# Tuning an antibody interface against Pcc1

The target is transcription factor Pcc1 from Aeropyrum, and the binder is an antibody Fv. The structures and binding effects described here may be plausible, but all are computed rather than measured.

Target sequence: MSYRARLRLCLGTDSEAIYRSLEAEARQRGPSKGVVKLGMDDGCVVLHIRARDLAGLRAITNSFLLLIHASLAAISGSATRGEERGLKDKSPH

Starting design: VH: QVQLVQSGAEVKKPGASVKVSCKASGYDITDSYIHWVRQAPGQGLEYMGWIFAYDGFTNYAQKFQGRVTMTRDTSISTVYMEVRRLRSDDTAVYYCATSRNFKAVWGQGTLVTVSS VL: DIVMTQSPSSLSASVGDRVTITCRASQNVFKVLHWYQHEPGKAPKLLIYAASNLAGGVTSRFSGSGSGTDFTLTISTLQPEDFATYYCLQILSDLRTFGGGTKVDIK

Folding the sequences together gives this model.
Amino acid sequence: MSYRARLRLCLGTDSEAIYRSLEAEARQRGPSKGVVKLGMDDGCVVLHIRARDLAGLRAITNSFLLLIHASLAAISGSATRGEERGLKDKSPH
Amino acid sequence: QVQLVQSGAEVKKPGASVKVSCKASGYDITDSYIHWVRQAPGQGLEYMGWIFAYDGFTNYAQKFQGRVTMTRDTSISTVYMEVRRLRSDDTAVYYCATSRNFKAVWGQGTLVTVSS
Amino acid sequence: DIVMTQSPSSLSASVGDRVTITCRASQNVFKVLHWYQHEPGKAPKLLIYAASNLAGGVTSRFSGSGSGTDFTLTISTLQPEDFATYYCLQILSDLRTFGGGTKVDIK
């Protein structure tokens, strides 16, 4: 039995950089704690999360949201001005 | 170079099924979404749904729920879209598409003709 | 489903004209909207992504604007090769939806 979440974040031109940051974290997770698979859907990064229980699902989700936040902060610290964050989206499933 | 190559045109009778293939080359499909879109003669583009090639997870537009099945075979970098219980108004050109970094790649289209 | 309403459904214009096509979403899609060009016998071609960004290889005669529910595609100086049908596409929701299309004819 597994709990599933699917998060869809539409970050525009930042999506590829965010994908790369999250890919390293997703690769580090052991199977016993939960599984995160990343997908790219145009300008949207999609996280597919599976966990054994609801507490695990919440913990993994929060961990990745914090990493996304930190990664966006690092990107916005570059010399680039006027950058736009893509529009946020929720998984409809 | 990223390409999507679709199977050839098909002629079917009402009530039959059709399965269109979409073969990807030039990239690893396991982290990508493959979208299906059709256009009936004289009509606009109509979105059908998607498949995530890694695990085969799908979502279908409401109009197609119960009649459409999308599958994949990652060993040959191919996804499939099947429409069952065909009707004459399913006559259309069917496209598969994917996009990364806002570089959209479309298959060449597959004409499916449903006629009695 | 998010409904996308395009207007006009068709128009006729002369080479050199400024053409404006609009698209209205049934709910807020922020800027998560693309514009496509579709010529008979070809696959659709991405023109504008994320409401206002020009896709690679697309002439600067095309521009997009808007956010939320109201969006505009503009062709500043219509050329003979711009005969096509134009579609808006929202990708905010998990299931994308196209507008009904705008056919652009010369004359």

HC and LC mark the antibody's heavy and light chains, and unprefixed residues belong to the target. Numbering runs sequentially along each chain, without an antibody numbering scheme.

The starting design surrounds an acidic pair, D41 and D42. HC H35 hydrogen-bonds to D41, HC S99 and LC H34 hydrogen-bond to D42, and LC R96 forms salt bridges with both. Nearby, HC F102 lies against G12, D42 and G43, while HC Y33 and HC F52 cover the target's strands. LC D94 pairs with R6, and HC D55 with R50. Each mutant is built on and compared with the baseline, the best design so far.

## Mutant 1

The predicted effect of HC Y33->D + HC F52->K + HC Y54->R + LC I91->T on binding is strongly detrimental. No reliable pose emerges, so the new contacts are unknown. Aromatic rings that covered K37, G39, D41, V46 and H48 give way to charged groups, which are costly to bury. That is a plausible cause, but no single mutation can be blamed.

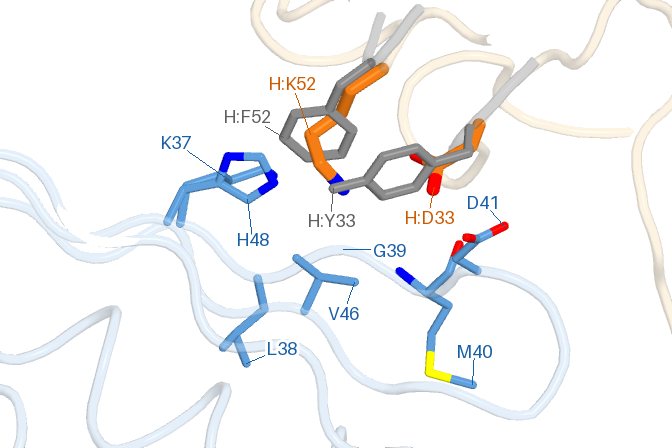
HC Y33->D + HC F52->K overlaid on the baseline pose near K37, D41 and H48, with old side chains gray, new ones orange and target residues blue. Only one of the repeated predictions is pictured each time, with dashes for its possible hydrogen bonds; the text follows the consensus of the predictions, so the two can differ.

## Mutant 2

Here's my read on HC Y33->R + HC D55->E: a large predicted loss in affinity. The tyrosine hydrogen-bonds to R6 and H48, whereas the arginine pairs with D41 but sits close to the positive R6 and R8. HC E55 keeps the R50 salt bridge and also reaches R4. Repulsion around HC R33 may outweigh the new pairings.

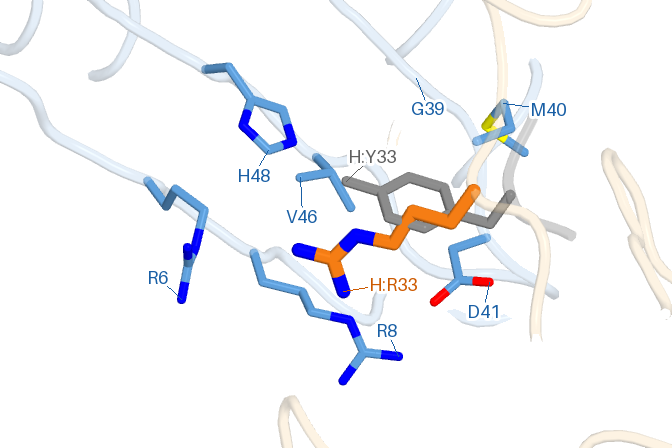
HC Y33->R among R6, R8, D41 and H48.

## Mutant 3

When introduced into this binder, LC S93->E has essentially no predicted effect on binding. Serine only grazes R8, and glutamate only grazes R8 and R85. An acid near arginines seems to offer little without a steady pairing, and the baseline stands.

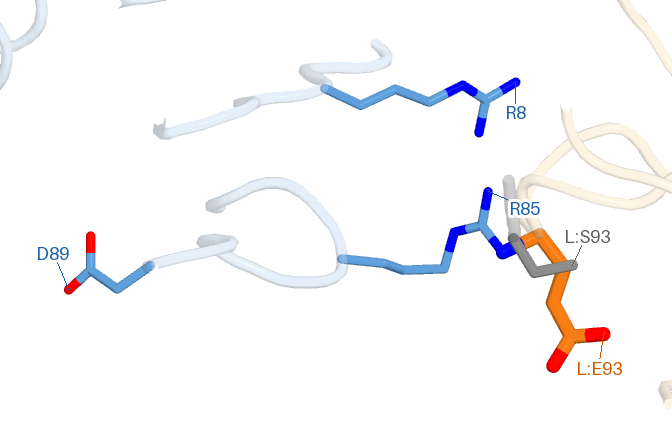
LC S93->E near R8, R85 and D89.

## Mutant 4

Flagging LC R96->L: predicted to be looser than the baseline. Leucine removes a positive charge from beside R8, but also gives up the salt bridges to D41 and D42. Engaging those acids appears to be worth more than relieving the repulsion.

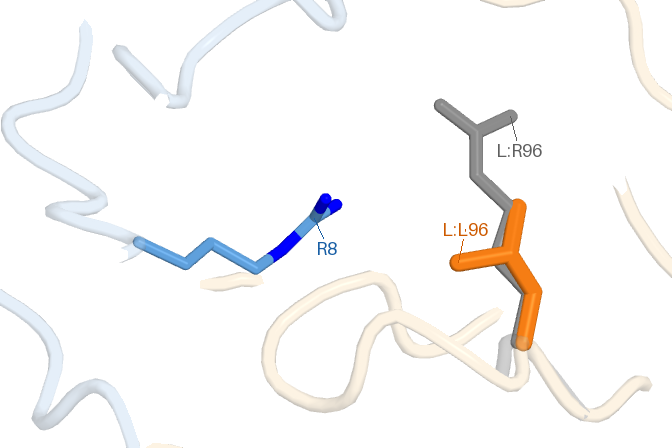
LC R96->L beside R8, with the old binder overlaid on the new pose.

## Mutant 5

The computed effect of LC D94->F on binding is about neutral. The salt bridge to R6 gives way to a ring resting against R6 and R8, while HC Y33 loses its hydrogen bond to R6 and HC W50 its packing there. Aromatic rings suit arginine, so gains and losses may cancel. The aspartate stays.

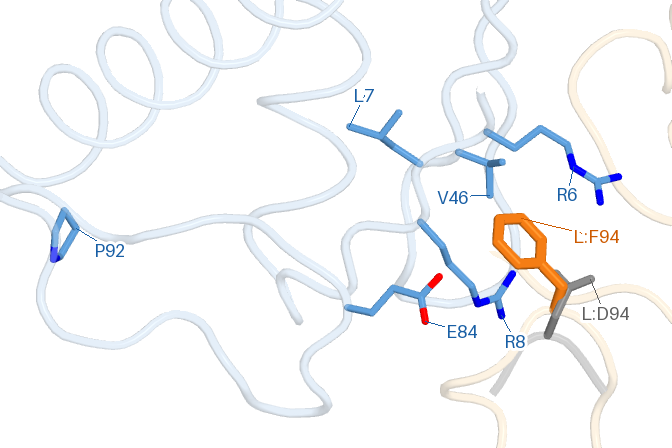
LC D94->F near R6, R8 and V46.

## Mutant 6

My read on HC N101->L + LC F30->G is a predicted gain in affinity. Where asparagine rests against E16, leucine covers S15 as well, and its backbone hydrogen-bonds to that of D42. The glycine gives up the phenylalanine's contact with L87. A better seated heavy-chain loop is the likelier explanation, although neither mutation is tested alone. Both enter the baseline.

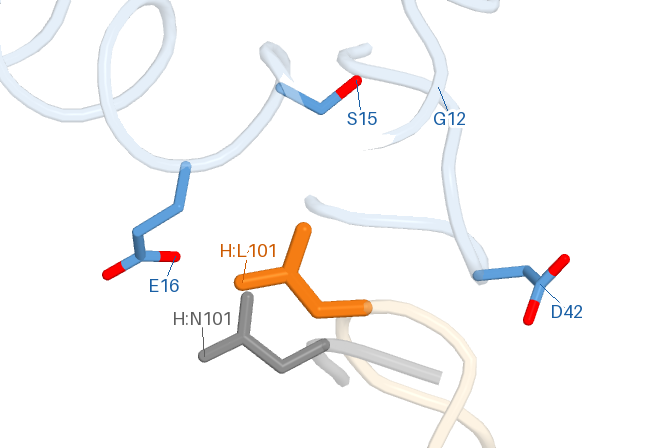
HC N101->L beside S15, E16 and D42.

## Mutant 7

Introduced together, HC Y54->Q + HC R100->Y + LC V32->M + LC D94->K are predicted to impair binding severely. The original residues touch K37, M40, C10 and R6, respectively, but the mutant cannot be placed with confidence. Putting lysine where an acid pairs with R6 is one suspect among several.

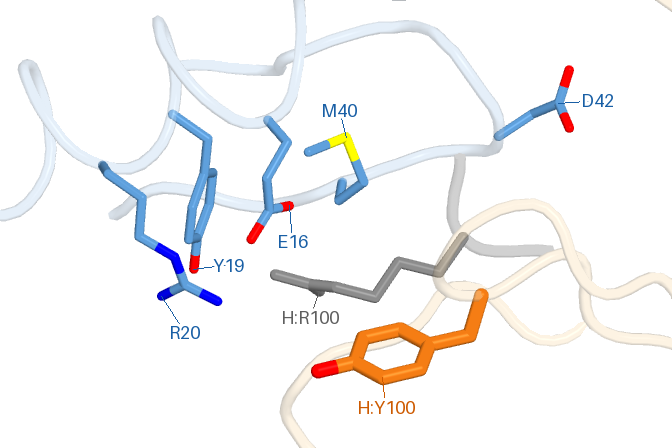
HC R100->Y overlaid on the baseline pose near E16, Y19 and M40.

## Mutant 8

Flagging HC Y33->F + HC F52->D + HC S99->Y + LC L92->D: modelled as far looser than the baseline. The pose shifts. HC F33 lacks the hydroxyl that bonded to R6, and HC D52 trades broad strand packing for polar contacts with R6 and H48. HC Y99 loses the serine's hydrogen bonds to D42, and LC D92 loses the backbone bond to R8. The damage may well be shared.

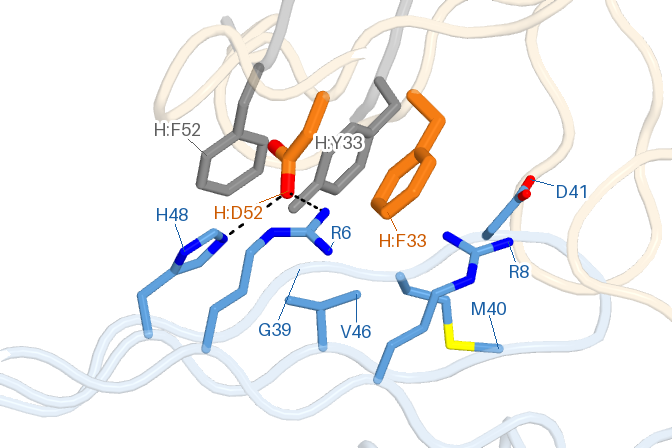
HC Y33->F + HC F52->D near R6, R8, D41 and H48.

## Mutant 9

The expected effect of HC T30->I + HC D31->F on binding is detrimental. HC position 30 makes little contact in either form. HC D31, however, hydrogen-bonds to Y19 and, backbone to backbone, to M40, while phenylalanine merely brushes this patch. The rigid ring may keep the backbone from settling against M40.

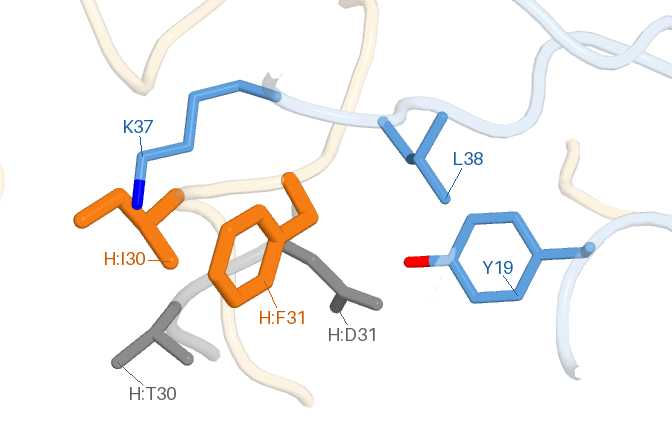
HC T30->I + HC D31->F near Y19, K37 and L38.

## Mutant 10

Here's my read on HC L101->I: probably no real difference in predicted affinity. Isoleucine keeps the E16 contact but loses the S15 packing and the backbone bond to D42. Neighboring HC R100 picks up a backbone bond to D42, which may compensate. Leucine is retained.

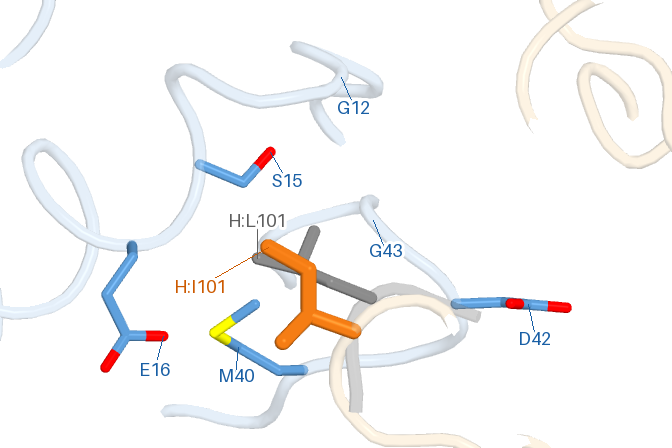
HC L101->I near S15, E16 and D42.

## Mutant 11

In this binder, HC D31->Y + HC Y33->F + HC Y54->H + HC S99->R greatly impairs modelled binding. With no trustworthy pose, only the old contacts can guide us: hydrogen bonds to Y19, M40, R6 and D42 are all at risk. Arginine might seem a good partner for D42, but it may not fit where a small serine sits.

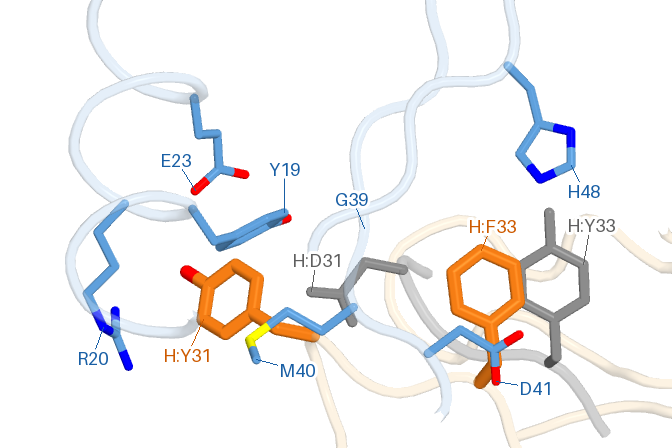
HC D31->Y + HC Y33->F with Y19, M40, D41 and H48.

## Mutant 12

Flagging HC Y54->Q + HC F57->Y + LC S93->A + LC D94->E: predicted to be tighter than the baseline. HC Q54 stays against K37 and adds a hydrogen bond to the L38 backbone. HC F57 hardly reaches R4, whereas tyrosine lies against R6 and hydrogen-bonds to it. LC E94 preserves the R6 salt bridge, and LC A93 loses a backbone bond to R8.

HC Y33 and HC W50 also give up contacts with R6, so that arginine effectively changes partners. The new hydrogen bonds plausibly drive the gain, but the credit belongs to the set, and all four mutations are carried forward.

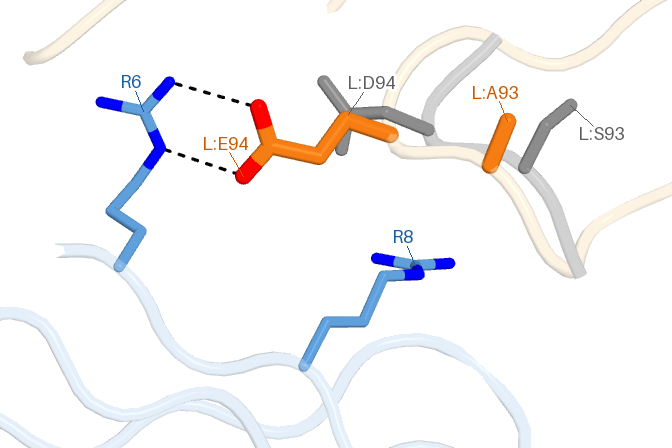
LC S93->A + LC D94->E beside R6 and R8.

## Mutant 13

The predicted effect of HC Q54->F + HC Y57->H + HC S99->T + LC I91->R on binding is highly detrimental. Phenylalanine cannot hydrogen-bond to L38, histidine leaves R6 for R4, and threonine keeps the backbone bond to D42 but loses the side-chain one. LC R91 adds salt bridges to D41 and D42, yet brings its charge close to R8. Extra salt bridges apparently cannot cover these combined costs.

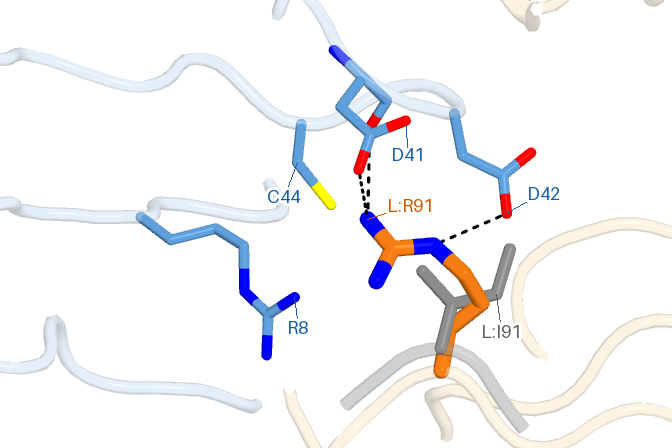
LC I91->R near R8, D41 and D42, with the old binder overlaid on the new pose.

## Mutant 14

My read on HC D31->L is a gain in computed affinity. Leucine gives up the contacts with Y19 but keeps the backbone bond to M40, which the phenylalanine in mutant 9 loses. Elsewhere, HC Y33 leaves G39 and M40 and joins HC W50 against H48, while HC D55 gains a hydrogen bond to H48. The benefit may come from this rearrangement or from no longer having to strip water from an aspartate. HC L31 joins the baseline.

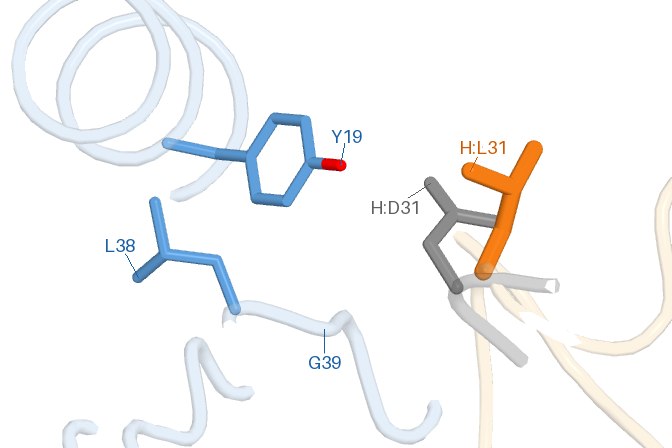
HC D31->L near Y19, L38 and G39.

## Mutant 15

When introduced into this binder, HC F102->N + LC L92->W is expected to weaken binding sharply. Phenylalanine covers G12, D42 and G43, where the glycines leave backbone accessible to a ring, but asparagine finds no lasting contact. Tryptophan loses the leucine's packing against C10 and its backbone bond to R8. Either mutation could account for much of the drop.

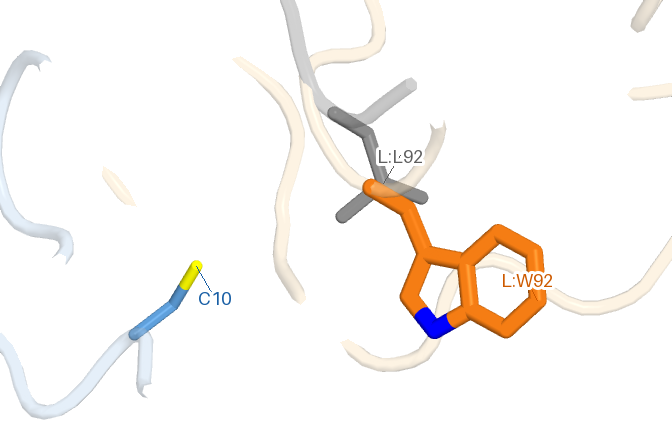
LC L92->W beside C10.

## Mutant 16

Flagging LC R96->K: predicted to be much looser than the baseline. Lysine preserves the D41 salt bridge but places its charge near R8, and HC D55 and HC Y57 lose contacts with H48. These changes do not fully explain so large a drop. Together with mutant 4, the result suggests that arginine's reach and flat guanidinium group matter as well as its charge.

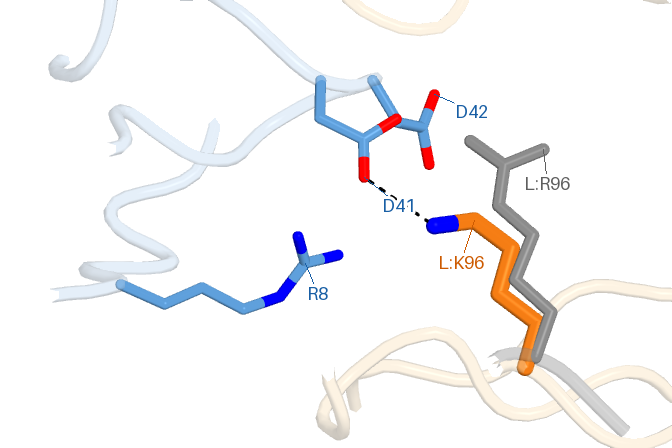
LC R96->K among R8, D41 and D42.

## The final design and what Pcc1 wants

The best design is mutant 14, predicted to bind far better than the start. It carries HC D31->L + HC Y54->Q + HC F57->Y + HC N101->L + LC F30->G + LC S93->A + LC D94->E.

Final design: VH: QVQLVQSGAEVKKPGASVKVSCKASGYDITLSYIHWVRQAPGQGLEYMGWIFAQDGYTNYAQKFQGRVTMTRDTSISTVYMEVRRLRSDDTAVYYCATSRLFKAVWGQGTLVTVSS VL: DIVMTQSPSSLSASVGDRVTITCRASQNVGKVLHWYQHEPGKAPKLLIYAASNLAGGVTSRFSGSGSGTDFTLTISTLQPEDFATYYCLQILAELRTFGGGTKVDIK

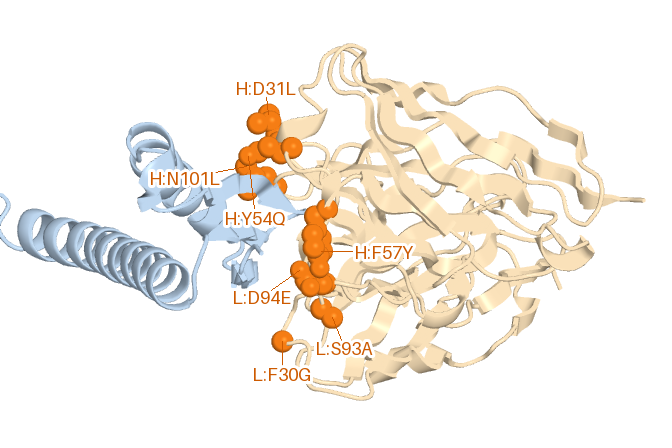
The final complex, with the target pale blue, the binder pale orange and side chains that differ from the start as orange spheres.

The predictions favor a closely fitted polar network around D41 and D42: histidines at HC 35 and LC 34, a small serine at HC 99, and arginine at LC 96. The arginine has the most direct support, since both leucine and lysine fare worse as single mutations.

Around that center, they favor aromatic and aliphatic packing. HC Y33 and HC F52 cover the strands, HC F102 covers the glycine-bearing loops, and leucine or isoleucine at HC 101 meets E16. Leucine suits HC 31, with its backbone bonded to M40, while LC I91 and LC L92 offer their backbones to R8. HC Q54 reaches the L38 backbone, and HC Y57 and an acid at LC 94 engage R6, although phenylalanine is tolerated at LC 94 in the starting design.

The predictions argue against adding positive charge near R6 and R8, replacing the central aromatics, enlarging HC S99, or installing bulky rings at the expense of backbone hydrogen bonds. These warnings come mostly from combined mutations, so they are less certain for any one position.